# Nanobody recognition of a DUF5675 domain-containing protein

A phenylalanine on a β-strand is the landmark of this site on a DUF5675 domain-containing protein. Around it lie further strands carrying a tyrosine and an aspartate, and a helix bearing methionine, histidine and leucine. All structures and binding outcomes here are computed, and none has been measured.

Target sequence: MWKLIRTTVSDDKKAVTGLLYLNEGFVCYTLERVGKMIPVGSYRIEVSVSPSFTKKRGKKTYLPLLYNDDVPASRGIRIHCGNTYKDSVGCVLVGMDSKPMAGTLIDSMKAEEMVTHLMNNNDGYLAIFDGAISLPSLNK

Starting nanobody: QVQLQESGGGLVQPGGSLRLSCAASGTILSIASLGWYRQAPGKERELVASIASGGYTTYAESVEGRFTISRDNVKNTLYLQMNSLKPEDTAMYYCRDRLYRSWGQGTQVTVSS

Predicted starting complex, target first:
Amino acid sequence: MWKLIRTTVSDDKKAVTGLLYLNEGFVCYTLERVGKMIPVGSYRIEVSVSPSFTKKRGKKTYLPLLYNDDVPASRGIRIHCGNTYKDSVGCVLVGMDSKPMAGTLIDSMKAEEMVTHLMNNNDGYLAIFDGAISLPSLNK
Amino acid sequence: QVQLQESGGGLVQPGGSLRLSCAASGTILSIASLGWYRQAPGKERELVASIASGGYTTYAESVEGRFTISRDNVKNTLYLQMNSLKPEDTAMYYCRDRLYRSWGQGTQVTVSS
């Protein structure tokens, strides 16, 4: 059972950081872009080839894909590396550490490799929750 | 509340080994939230090693192949085995609860001839 809890809005109000869990155990930090975040809810996880990242990196790149009835797979919402909100237009970024008020992640490539490995071996669903913070709606 | 107590630091010659321990007590949510950090003089604290839920280990590139993180869930203790120590490994080593962002007091590791 995968769980993402959104916990903190950055000082500039552009990023939301959170915590990723597997079976109630901590895995790593997350970051999403204010105004582009996918809705709270349950998402199927599918580790599959990302065409866009395969092109960007010049090699076959597997990343977790998140989808449900409200966010279809065709939107290409994935979990991947990135340092700031600018690296996301709906995707969930991951990092080995974070600076929540600065809205940044640290060692995001290492976190992508770890999460992709773990999700490939622990498939199922990701439940996304808003913590005790006020977050903008996706429709805005 | 979590209380973190590091031990096992000391003075060692280059090429030597040390084993650090971090005993966690109080209200513990998960040993998987603990990680090893270090801070050399004049530098920022950096993540040295972590072990995530599911058993996946991550190391700083400067220590990979030389350090091994492990845990004892019965004793609520996190370990760092440090082999082939170098002078640049000299630092204060901290156990950190990454969920609550709380730190232990640290244990000094000094590698010098």

Numbering is sequential along each chain, with no antibody scheme applied. The binder's CDR2 reaches both strand and helix, while its CDR3 lies against the strands. Each mutant is made from the working design, the best so far, and compared with it.

## S to R at position 33

The binder's S33, in CDR1, rests against target F26. In the arginine mutant, predicted recognition is far poorer than in the working design, and serine stays. No reliable pose emerges. A long, charged side chain probably cannot fit where serine meets the ring.

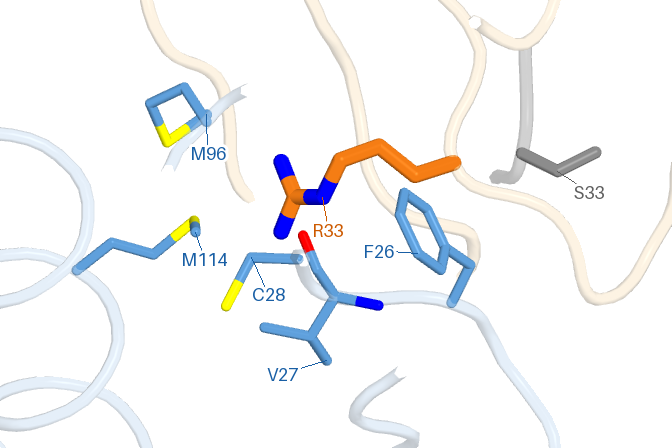
S to R at position 33, overlaid on the earlier pose near target F26, V27 and M96, with the old side chain gray, the new one orange and target residues blue. The close-ups each come from a single predicted structure, whose polar contacts are dashed; the text counts only contacts that most of the models share.

## R to Y at position 98

In CDR3, R98 hydrogen-bonds through its side chain to the backbone of target M96, and through its backbone to Y29. Should tyrosine replace it, recognition is expected to deteriorate sharply, so arginine stays. The mutant finds no dependable pose, perhaps because a rigid ring cannot reproduce arginine's flexible reach to the target backbone.

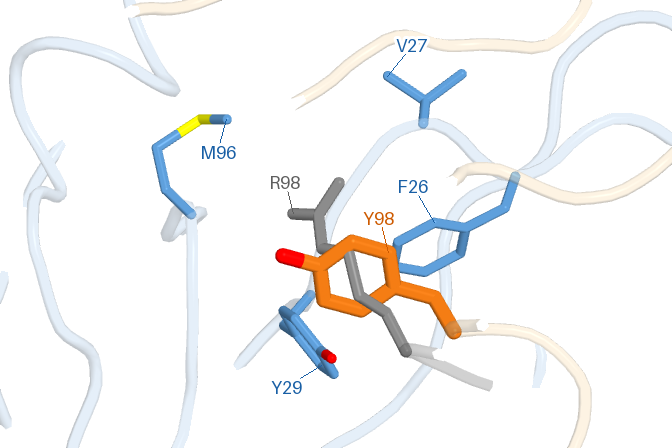
R to Y at position 98, overlaid on the earlier pose near target F26, Y29 and M96.

## T to S at position 58 and R to G at position 101

The binder's T58 touches target M96 and K110. Its R101 lies against Y29 and P100, forms a salt bridge with D97 and hydrogen-bonds to S98. It seems from the prediction that this mutant binds far less strongly than the working design, and it is dropped. With no trustworthy pose, the loss cannot be divided between threonine's methyl group and the whole arginine side chain.

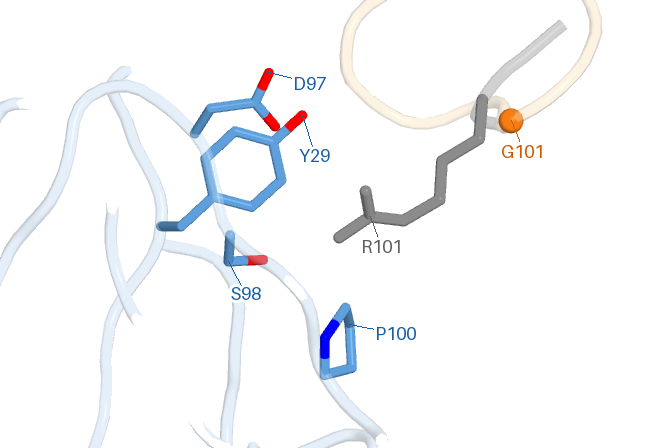
R to G at position 101, overlaid on the earlier pose near target Y29, D97, S98 and P100.

## A to V at position 52

A52, in the binder's CDR2, only grazes target V27 and M114. In the valine mutant, predicted recognition is improved, and it becomes the working design.

Valine also makes only light contact, now including F26. Elsewhere, binder R98 gains a hydrogen bond to the backbone of V27, and the L99 backbone gains one to Y29, while S53 loses contact with G25, and T58 with M96 and K110. The extra methyl groups may fill a little hydrophobic space and reseat the loops.

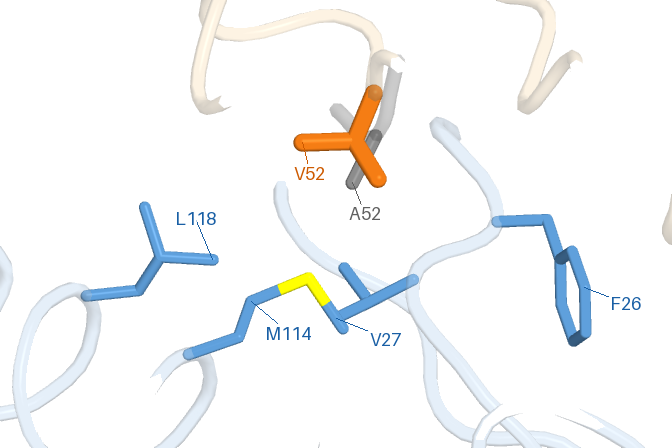
A to V at position 52, with target F26, V27, M114 and L118.

## R to I at position 98

The binder's R98 now lies against target F26 and M96 and bonds to the backbones of V27 and M96. Should isoleucine take its place, recognition is predicted to deteriorate, so the substitution is discarded.

Isoleucine keeps the F26 contact and the backbone bond to Y29, and binder V52 settles against M114. The side-chain hydrogen bonds and M96 packing disappear, which suggests that hydrophobic bulk cannot replace arginine's donors.

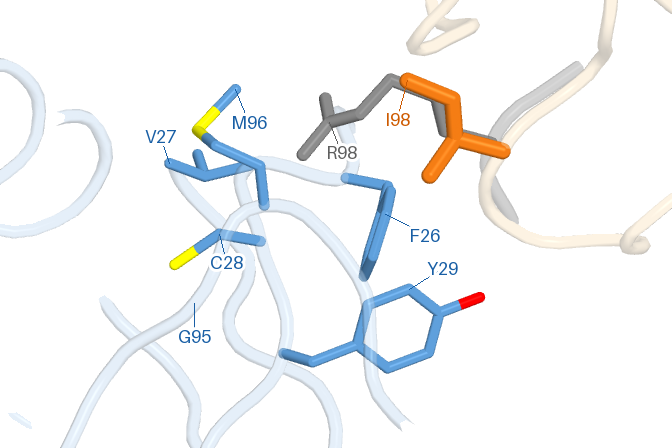
R to I at position 98, with target F26, V27, Y29 and M96.

## Y to S at position 56 and R to S at position 101

The binder's Y56 covers M114, H117 and L118 on the target helix, while R101 engages Y29, D97, S98 and P100. This mutant seems, in the model, to bind far less strongly than the working design and is set aside. It has no credible pose. Two large side chains shrink at separate patches, and either change could be responsible.

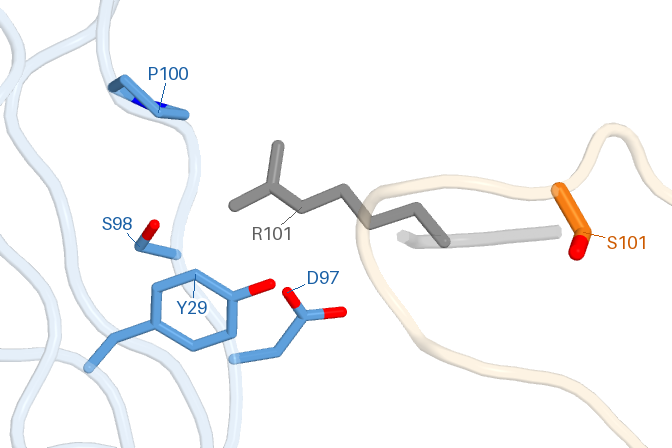
R to S at position 101, overlaid on the earlier pose near target Y29, D97, S98 and P100.

## V to A at position 52 and R to I at position 98

The binder's V52 brushes target F26, V27 and M114, and R98 bonds to the target backbone. In this mutant, computed recognition is far poorer, and the working design stands.

No reliable pose is found. Isoleucine at 98 cost less and kept a pose when V52 was present, so valine appears to steady the interface despite its light contacts.

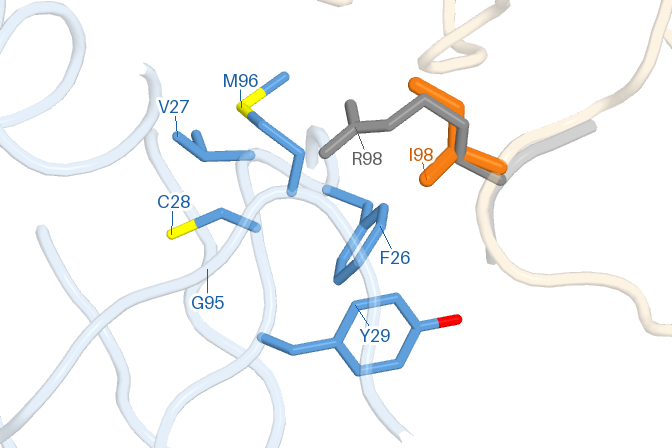
R to I at position 98, overlaid on the earlier pose near target F26, V27, Y29 and M96.

## L to I at position 99 and R to L at position 101

The binder's L99 touches target L19 and F26, and its backbone bonds to Y29. R101 holds its salt bridge to D97 and its contacts with Y29, S98 and P100. Should both substitutions be made, recognition is expected to improve, and this mutant becomes the working design.

The pose shifts. I99 loses the Y29 bond but adds Y21 to its hydrophobic contacts, while L101 trades the arginine's partners for L138. Binder Y37 now touches and hydrogen-bonds to D97, V52 packs against V27, and R98 loses its bond to V27. Better nonpolar packing may offset the lost salt bridge, but this mutant alone cannot credit either substitution.

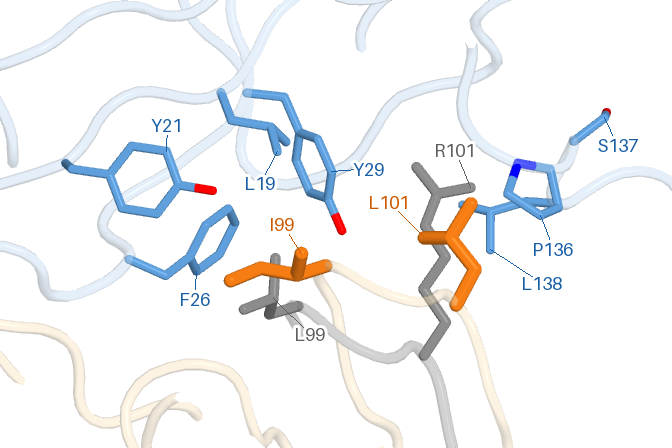
L to I at position 99 and R to L at position 101, with target L19, Y21, F26 and L138.

## S to L at position 53 and R to S at position 96

The binder's S53 sits against target L22 and G25, hydrogen-bonds to the L22 backbone and pairs backbone to backbone with F26. R96 forms a salt bridge with D97 and touches L138. The mutant is predicted to bind far less strongly than the working design and is not kept. It yields no dependable pose. Crowding at the strand, the missing charge or both could be the cause.

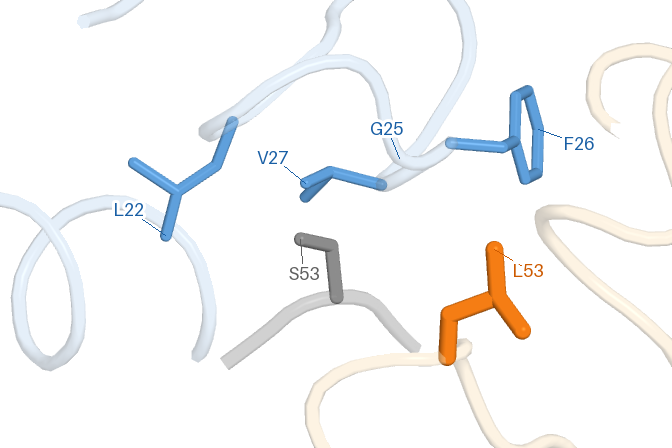
S to L at position 53, overlaid on the earlier pose near target L22, G25 and F26.

## L to R at position 101

The binder's L101 touches only target L138. In the arginine mutant, predicted recognition is improved, and it is carried forward as the working design.

R101 recovers the D97 salt bridge, the S98 hydrogen bonds and the packing against Y29 and P100. It also touches N139 and bonds to it through its backbone, while binder Y37 releases D97. Arginine probably suits this patch because its stem packs while its tip satisfies polar partners. This design differs from the earlier V52 design only by I99, so isoleucine is a predicted gain in its own right.

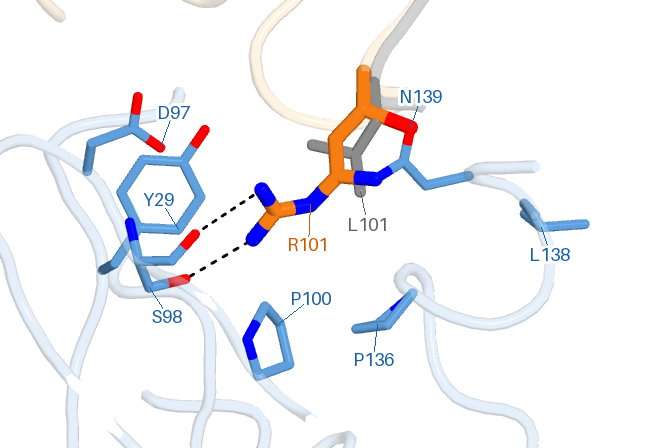
L to R at position 101, with target Y29, D97, S98, P100, L138 and N139.

## R to I at position 98 and R to G at position 101

The binder's R98 touches target F26 and bonds to Y29 and M96, while R101 spans Y29, D97, S98, P100 and N139. Should both be replaced, recognition is predicted to deteriorate sharply, so both arginines stay.

The pose shifts, leaving I98 with only F26 and G101 with no lasting contact. Binder R96 loses its salt bridge, L47 leaves M96, I99 moves from Y21 to Y29, and Y100 bonds to Y21. Removing both sets of donors probably unseats CDR3, though each substitution's share is uncertain.

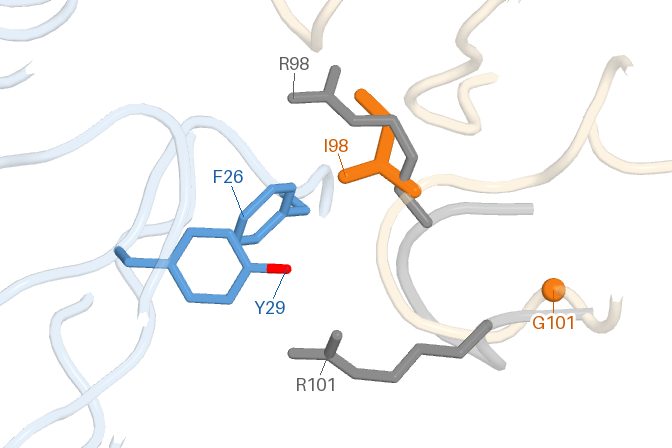
R to I at position 98 and R to G at position 101, with the old binder overlaid on the new pose near target F26 and Y29.

## S to I at position 53 and R to Q at position 98

The binder's S53 hydrogen-bonds to the backbones of target L22 and F26, and R98 to that of M96. It seems from the model that this mutant binds less strongly than the working design, and it is dropped.

I53 touches L22, N23 and G25 but forms neither of serine's bonds. Q98 keeps F26 and Y29 yet misses M96, plausibly because glutamine is shorter. Binder Y37 regains its bond to D97, apparently too little to compensate. Neither substitution can be blamed alone.

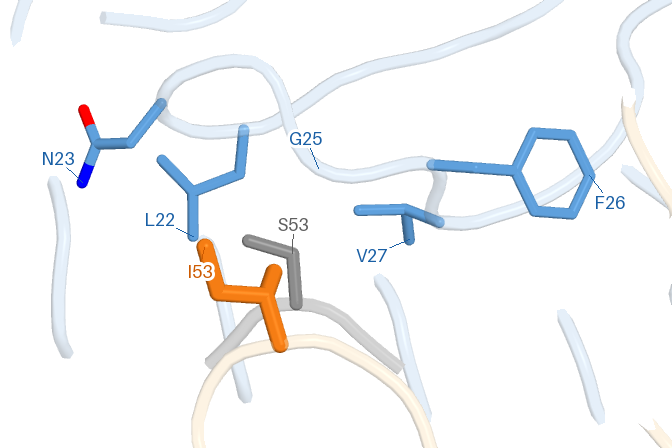
S to I at position 53, with target L22, N23, G25 and F26.

## R to S at position 96

The binder's R96 forms a salt bridge with target D97. In the serine mutant, computed recognition is far poorer, and arginine is retained.

S96 makes no stable contact. Binder R98 gains a bond to V27, but S53 loses its L22 packing and its backbone pairing with F26, and R101 its bond to the S98 backbone. The salt bridge thus appears to position more than its own loop, and R101 cannot cover for it.

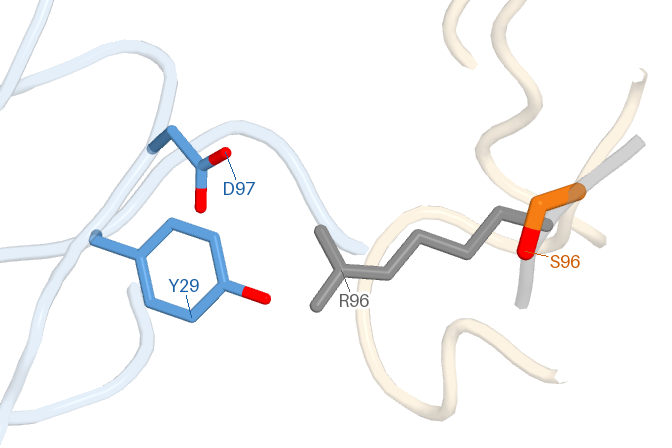
R to S at position 96, with target Y29 and D97.

## Y to P at position 100

The binder's Y100 makes only glancing contact with target N139. Should proline replace it, recognition is expected to deteriorate sharply, so tyrosine stays.

The proline has no steady partner. Binder R101 leaves target P100, and S53 loses its L22 packing and its pairing with F26. Tyrosine's own contact hardly explains this. More likely, proline's constrained backbone distorts CDR3.

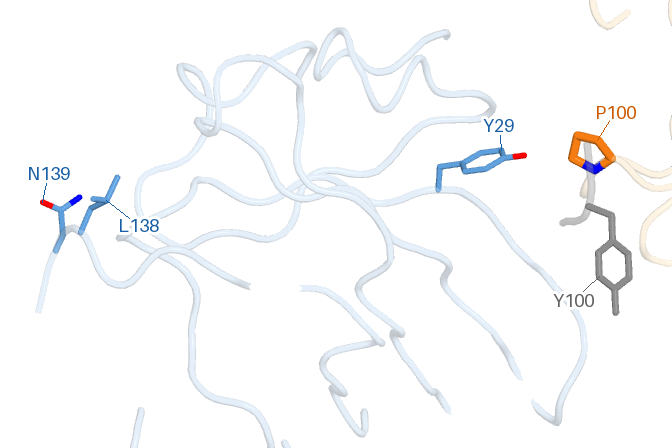
Y to P at position 100, with target Y29, L138 and N139.

## Y to N at position 56

The binder's Y56 lies across target M114, H117 and L118. The asparagine mutant seems, by prediction, to bind far less strongly than the working design and is discarded.

N56 still reaches M114 and L118 but loses H117, while binder R101 picks up L138. A small polar amide probably covers this largely nonpolar helix face much less well than an aromatic ring.

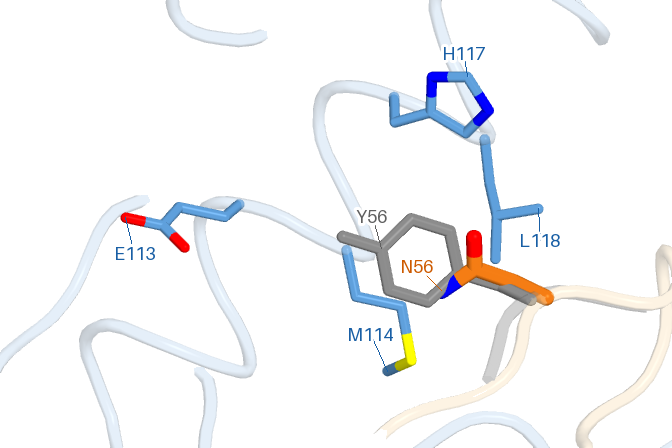
Y to N at position 56, with target M114, H117 and L118.

## What this target wants from a binder

The best design carries A to V at position 52 and L to I at position 99. Its modelled interface is confident, and its predicted recognition is far better than that of the starting nanobody.

Final nanobody: QVQLQESGGGLVQPGGSLRLSCAASGTILSIASLGWYRQAPGKERELVASIVSGGYTTYAESVEGRFTISRDNVKNTLYLQMNSLKPEDTAMYYCRDRIYRSWGQGTQVTVSS

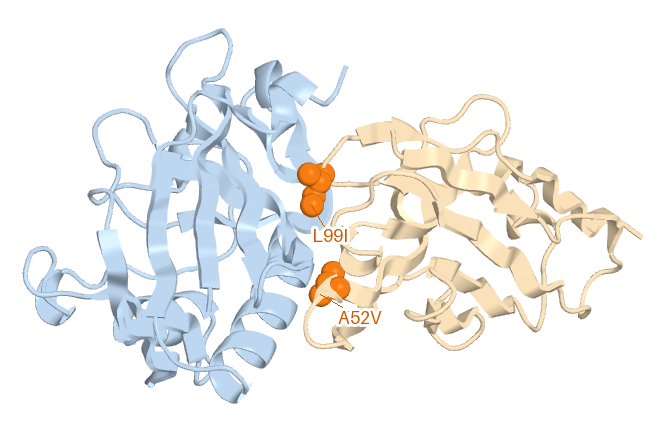
The final complex, with the target pale blue, the binder pale orange and the side chains that differ from the start as orange spheres.

The predictions favor three CDR3 arginines: R96 to pair with target D97, R98 to reach the M96 backbone, and R101 to join D97 and S98 while packing against Y29 and P100. Leucine is workable at 101 alongside I99, but arginine does better.

They also favor branched hydrophobic side chains at binder position 52, against V27 and M114, and at 99, against Y21 and F26, with an aromatic ring at 56 over the helix. Small side chains appear to suit the binder near F26: serine at 33 and, on evidence from double mutants only, the hydrogen-bonding serine at 53.

The predictions weigh against a long, charged side chain at 33, a small polar one at 56, loss of the charge at 96, and aromatic or aliphatic replacements at 98. They also disfavor proline at 100, where a residue with almost no target contact may still shape the loop that carries much of the interface.